# Reading a minibinder's interface with HypC, swap by swap

The starting design is a helical minibinder of 82 residues, modelled with its first, third and fourth helices against the bacterial hydrogenase assembly protein HypC.

Target sequence: MCLAIPMKIKIIRGEFAQVEAGRLKRQINIQLLSSLKKGDYVIVHAGFAIKKLDPEQAKETLRMFDEIH

Starting design: SPMMAAVSLAMDMHDAVRLGGVDPRELARELTPEERALVIIVLADLIATVQRLKKETSKKKALPSLEEHERIFKQLYNAAVN

A model of the two together, with the target as the first chain:
């Protein structure tokens, strides 16, 4: 649970995306999901995007993440 | 938080091996005792996560990448515990 990080997609390059959460920046694999685009929020775990969040889920998840960590 | 720092460190180590060709044993030797303890816990969870993703995914094109990630996480885990 606390190892899964909500992050925003900034750039998509083929099978990978650049994602950000605050100052944290990572390149992750997006092959597990479909229909991702720049600006989408995803849950990241083990170097993979594992779930796409809608905008309301993203706001709530980021709020909870900040409170816990 | 110390746990989130350990997650970031474990992923940085994974990237160093995968993208940089760095020896997992050299990375593990540079861990402090506190970092080592937390990174071992994190790597065990990352391995379990990749194994679950491999079993659950319908996206078979992802399997080679999932297997590569799992292999490198295991190399790091083994180096950290030994």
């Amino acid at each position: 649970m606390c190892l899964a990080i909500p992050m925003k997609i900034k750039i998509i390059r083929g099978e990978f995306a650049q994602v950000e959460a605050g100052r944290l920046k990572r390149q992750i694999n997006i092959q597990l999901l479909s229909s991702l685009k720049k600006g989408d929020y995803v849950i990241v775990h083990a170097g993979f995007a594992i779930k796409k969040l809608d905008p309301e889920q993203a706001k709530e998840t980021l709020r909870m993440f900040d409170e816990i960590h | 938080s110390p746990m989130m720092a350990a997650v970031s460190l474990a992923m940085d180590m994974h990237d160093a091996v995968r993208l940089g060709g760095v020896d997992p044993r050299e990375l593990a030797r540079e861990l402090t005792p506190e970092e080592r303890a937390l990174v071992i816990i994190v790597l065990a969870d990352l391995i379990a996560t990749v194994q679950r993703l491999k079993k659950e995914t319908s996206k078979k094109k992802a399997l080679p990448s999932l297997e590569e990630h799992e292999r490198i996480f295991k190399q790091l885990y083994n180096a950290a515990v030994n």

Helix 1 lays nonpolar side chains on target Leu3, Ile5 and Phe65, and pairs aspartates with target Arg26. Helix 3 meets target His45 and Ala46, while the following loop and helix 4 cover target Gln31, Leu32 and Phe48.

All structures and effects on binding described here come from computational prediction, and none has been measured in a laboratory. Each mutant makes one swap in the reference, meaning the best binder so far, which at first is the starting design.

## p.Ala62Leu

Binder Ala62, in helix 4, rests against target Gln31. What happens when its methyl group grows into a leucine side chain?

Predicted binding is greatly reduced, and the mutant cannot be placed on HypC with confidence. Leucine may need more room than this spot offers.

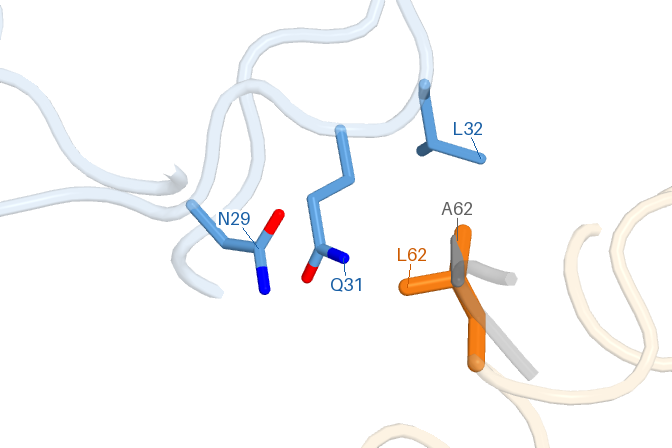
The p.Ala62Leu swap, with the old side chain in gray, the new one in orange, and target Asn29, Gln31 and Leu32 in blue. Here and below, any dashes link polar atoms that lie close in one sampled model; the text goes by what most predictions agree on, which may be fewer bonds.

## p.Asp45Leu

In helix 3, binder Asp45 touches target Leu3 and hydrogen bonds to target His45. How does leucine, similar in shape but nonpolar, fare here?

The swap sharply reduces predicted binding and leaves no reliable model of the complex. Leucine's side chain cannot hydrogen bond, which suggests that the polar link matters.

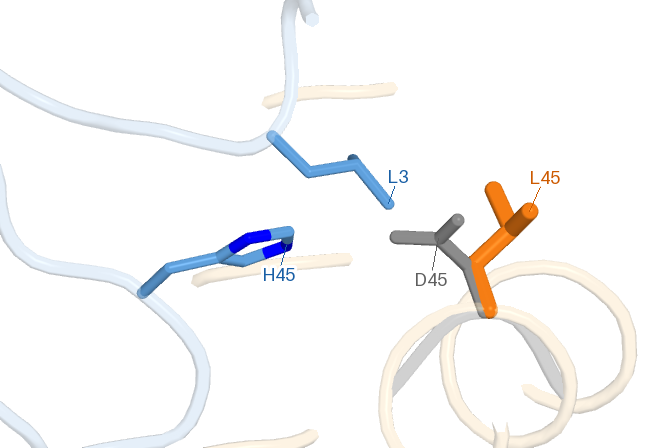
The p.Asp45Leu mutant laid onto the reference pose, beside target Leu3 and His45.

## p.Ala62Tyr

Tyrosine offers both a ring and a hydroxyl. What does it do in place of binder Ala62, against target Gln31?

Predicted binding is again far reduced, with the binder's position uncertain. As with leucine, crowding is a plausible cause.

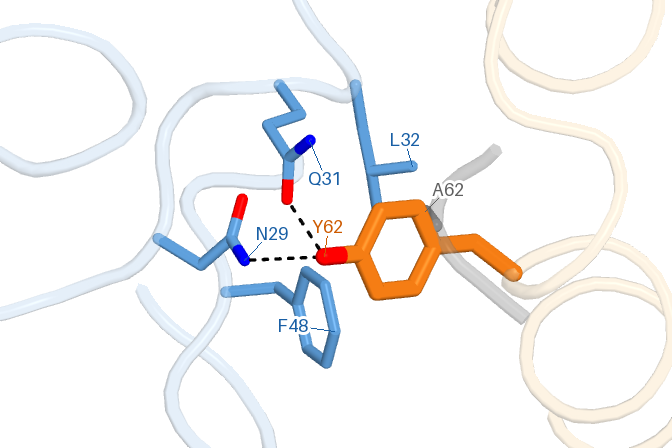
The p.Ala62Tyr swap among target Asn29, Gln31, Leu32 and Phe48.

## p.Asp45Trp

Tryptophan has a broad surface and can donate a hydrogen bond. Can it take over from binder Asp45 against target Leu3 and His45?

A large reduction in predicted binding follows, and no dependable arrangement emerges. Both replacements here remove a compact, negatively charged acceptor, which may be what target His45 needs.

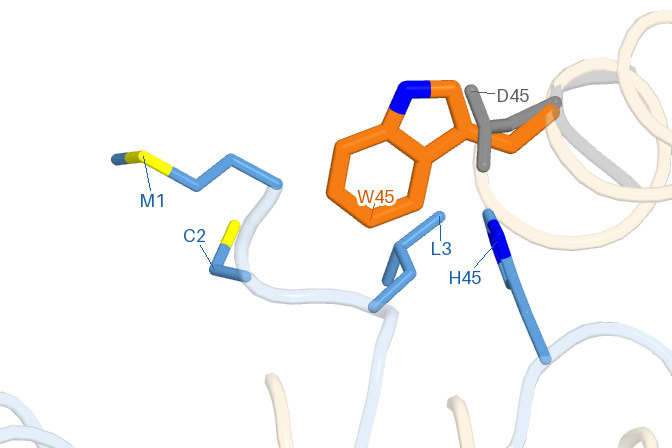
The p.Asp45Trp mutant overlaid on the reference pose, with target Met1, Cys2, Leu3 and His45.

## p.Ala62Gly

What if binder Ala62 becomes glycine, giving up the methyl group that touches target Gln31?

This too greatly reduces predicted binding, leaving no trustworthy contacts to inspect. Crowding cannot explain it, but glycine removes packing surface and tends to loosen helices. Alanine probably suits the site by being both small and helix-forming.

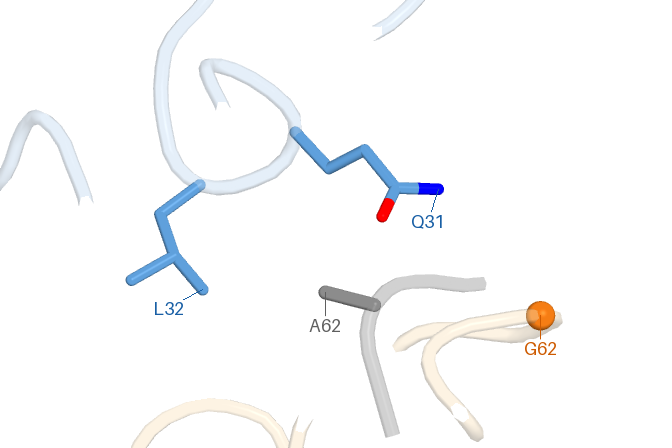
The p.Ala62Gly mutant superimposed on the reference pose, near target Gln31 and Leu32.

## p.Pro2Ser

Binder Pro2 sits at the start of helix 1 without any lasting contact with HypC. Does a more flexible serine make a difference?

Predicted binding is essentially unchanged, so the reference keeps proline. Serine also finds no regular partner, and a new contact between binder Ala62 and target Leu32 brings no evident benefit.

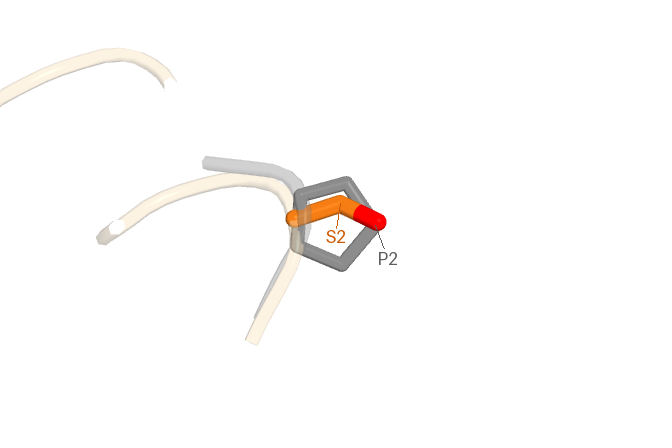
The p.Pro2Ser swap, with no target residue near enough to draw.

## p.Met4Gln

Binder Met4, in helix 1, nestles against target Ile5, Phe65 and His69. How does glutamine, of similar length, compare?

It leaves predicted binding much reduced and the docking in doubt. The likely cost is pressing a polar amide, which prefers water, onto a largely nonpolar patch.

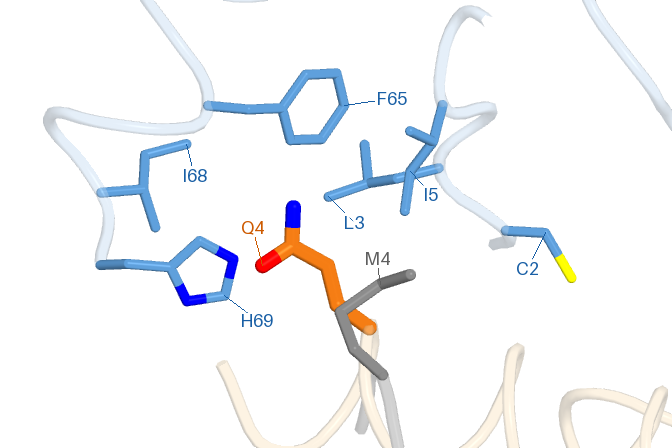
The p.Met4Gln swap, with target residues including Ile5, Phe65 and His69.

## p.Ser8Val

One turn along helix 1, binder Ser8 only grazes target Leu24 and Arg26. What comes of putting valine there?

Predicted binding is improved, and this mutant becomes the reference, so Val8 carries forward. Valine packs against target Leu24, and its branched hydrocarbon probably turns a marginal touch into useful burial of nonpolar surface.

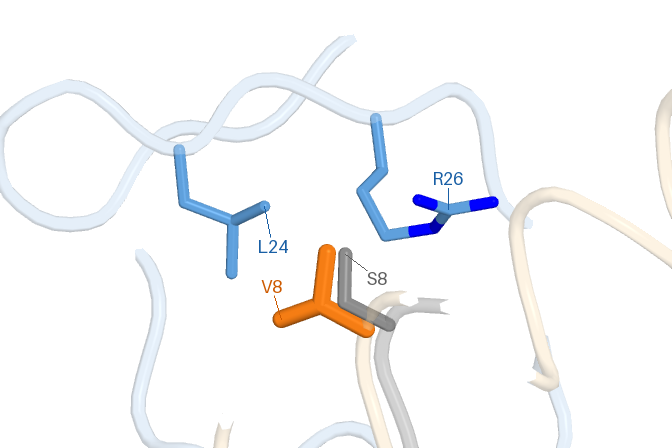
The p.Ser8Val swap beside target Leu24 and Arg26.

## p.Ser65Arg

Binder Ser65, in helix 4, hydrogen bonds to target Asn29 and Gln31 and lies against target Phe48. What does a long, positively charged arginine bring?

The result is reduced predicted binding. Arginine forms a salt bridge with target Glu15 and touches target Phe16 and Phe48, but serine's hydrogen bonds are gone. Those short links appear to be worth more than the new charge pair.

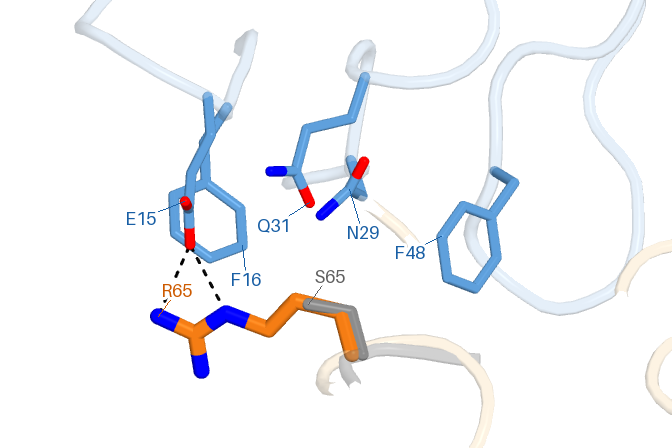
The p.Ser65Arg swap with target Glu15, Phe16, Asn29, Gln31 and Phe48.

## p.Asp12Gly

From helix 1, binder Asp12 makes a salt bridge with target Arg26. How does the design respond to glycine here?

Predicted binding is strongly reduced. Glycine makes no persistent contact, and hydrogen bonds vanish elsewhere: from the backbone of binder Met11 to target Arg26, and from binder Asp45 to target His45. Losing the charge while loosening the helix may unsettle the wider interface.

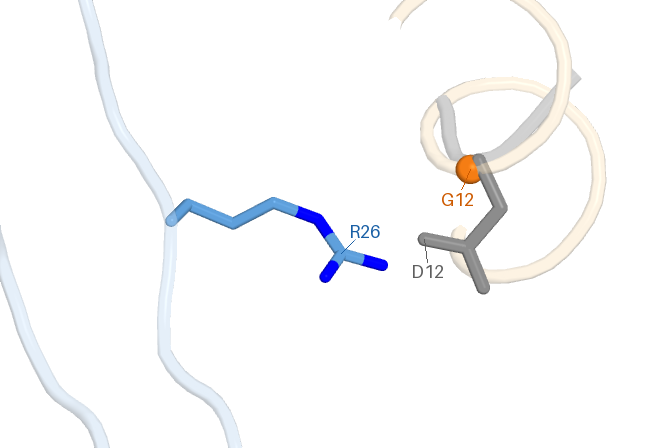
The p.Asp12Gly swap next to target Arg26.

## p.Lys59Ser

Binder Lys59, in the loop before helix 4, leans on target Leu32 and hydrogen bonds to target Ser34. What follows from shortening it to serine?

The swap reduces predicted binding. Serine hydrogen bonds to the backbone of target Gln31 but keeps neither of lysine's contacts. Lysine probably serves through its hydrocarbon stem as well as its polar tip.

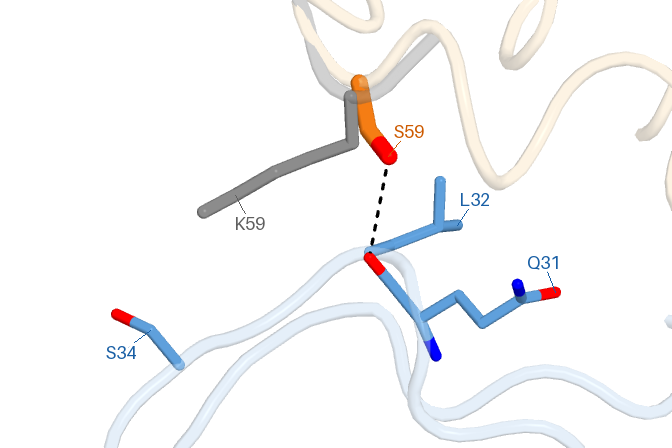
The p.Lys59Ser swap near target Gln31, Leu32 and Ser34.

## p.Leu46His

In helix 3, binder Leu46 sits against target Ala46. How does histidine's more polar ring fare in its place?

It improves predicted binding, and the new reference carries His46 along with Val8. Histidine keeps the contact with target Ala46 and also reaches target Leu3. No hydrogen bond from it to the target appears, so the gain may come from the fit of its flat ring.

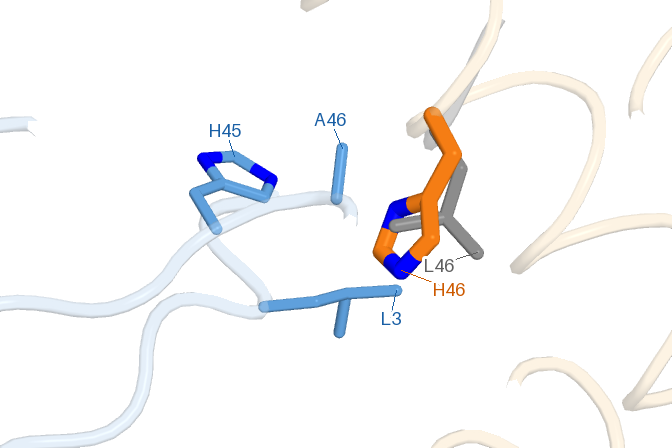
The p.Leu46His swap with target Leu3, His45 and Ala46.

## p.Phe73Leu

Binder Phe73 meets target Ala46 from helix 4. What happens with leucine, still nonpolar but smaller?

Predicted binding is reduced, and leucine has no consistent hold on the target. Binder His69 now touches target Ala46 and hydrogen bonds to its backbone, but binder Met11 loses target Ala46 and binder His46 loses target Leu3. The ring seems to supply reach and to support its neighbours.

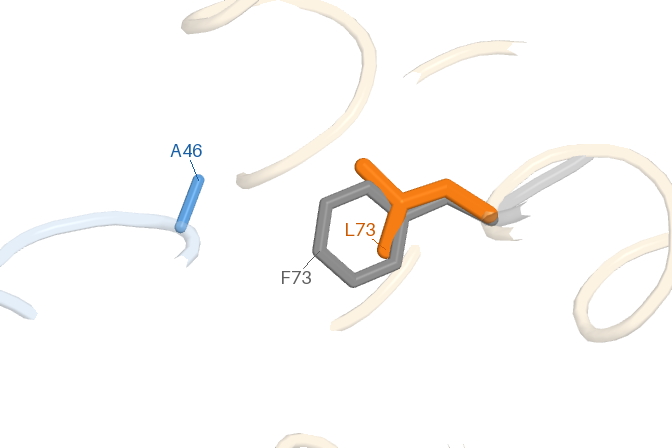
The p.Phe73Leu swap beside target Ala46.

## p.Phe73Tyr

Suppose binder Phe73 becomes tyrosine, adding a hydroxyl to the ring that touches target Ala46. What is the effect?

Predicted binding stays about the same, and phenylalanine remains. Tyrosine preserves the packing and hydrogen bonds to the backbone of target Ala46, while binder Met11 loses its contact with that residue. Gain and loss may roughly cancel.

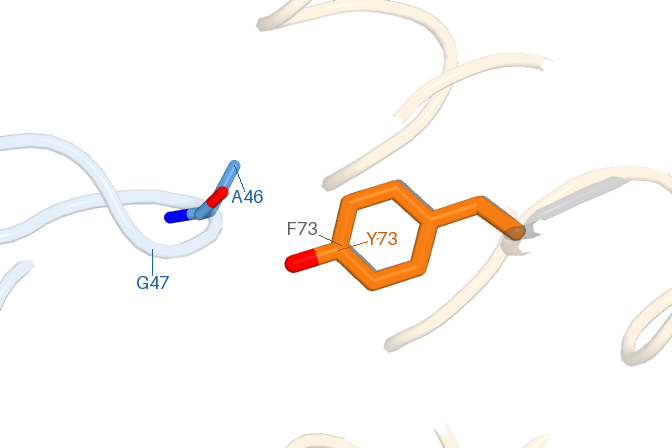
The p.Phe73Tyr swap beside target Ala46 and Gly47.

## p.Leu66Glu

Binder Leu66, in helix 4, presses against target Phe48. How is a negatively charged glutamate received there?

Predicted binding is severely reduced, and the mutant finds no convincing placement. Taking a carboxylate out of water to face a nonpolar ring is probably too costly.

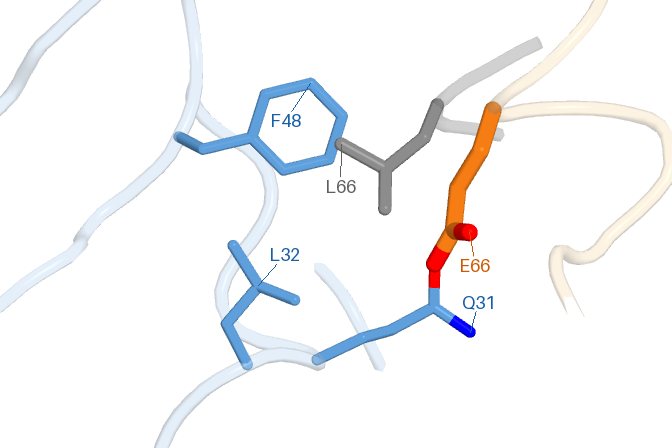
The p.Leu66Glu mutant laid onto the reference pose, with target Gln31, Leu32 and Phe48.

## p.His14Leu

Binder His14 lies in helix 1 and has no regular partner on HypC. Does leucine alter anything?

There is no appreciable change in predicted binding, so histidine stays. Leucine does not engage the target either, suggesting that extra nonpolar surface does little without something to cover.

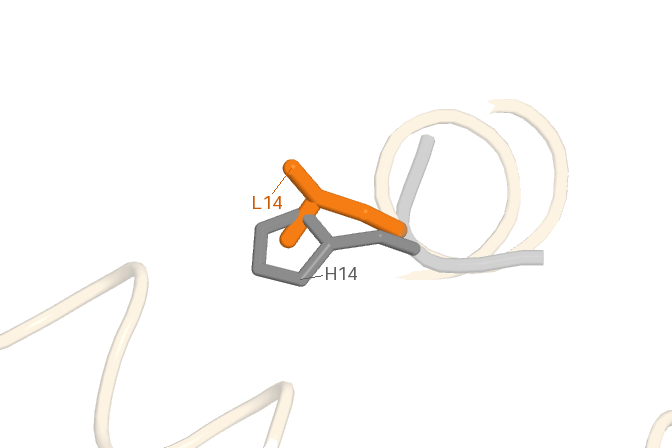
The p.His14Leu swap, with no target residue within drawing range.

## p.Leu66Phe

What if binder Leu66, which touches target Phe48, becomes a phenylalanine itself?

Predicted binding is greatly reduced. The ring contacts target Leu32 and Phe48, and binder Met3 picks up target Met1, but binder Thr57 and Lys59 both lose target Leu32. The bulkier side chain may displace that binder loop. Together with the glutamate result, this suggests that size and nonpolar character both count here.

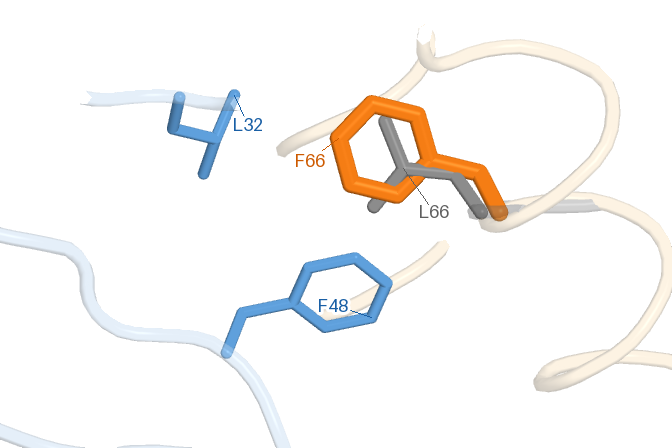
The p.Leu66Phe swap with target Leu32 and Phe48.

## The design with p.Ser8Val + p.Leu46His

The best design overall carries p.Ser8Val + p.Leu46His. Its predicted binding is greatly improved over the start, and its interface is modelled with confidence.

Final design: SPMMAAVVLAMDMHDAVRLGGVDPRELARELTPEERALVIIVLADHIATVQRLKKETSKKKALPSLEEHERIFKQLYNAAVN

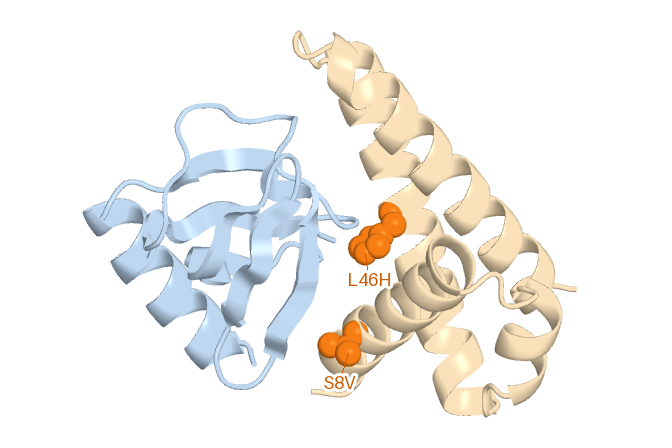
The whole final complex, with the target in pale blue, the binder in pale orange, and binder Val8 and His46 as orange spheres.

## What HypC wants from a binder

Along helix 1, the predictions favor nonpolar cover beside negative charge: binder Met4 on target Ile5, Phe65 and His69, binder Val8 on target Leu24, and binder Asp12 paired with target Arg26. Binder Asp15 shares that arginine, though no swap tests it.

In helix 3, they favor a compact hydrogen bond acceptor, binder Asp45, facing target His45, and binder His46 spanning target Leu3 and Ala46. The next loop does better with the reach of binder Lys59 toward target Leu32 and Ser34.

On helix 4, they favor closely matched sizes: binder Ala62 against target Gln31, binder Ser65 bonding to target Asn29 and Gln31, binder Leu66 on target Phe48, and phenylalanine or tyrosine at binder position 73 over target Ala46.

The predictions argue against glycine at binder positions 12 and 62, extra bulk at 62, 65 and 66, hydrophobic replacements at 45, and an amide at 4 or a charge at 66. They also suggest weighing each new contact against whatever it displaces.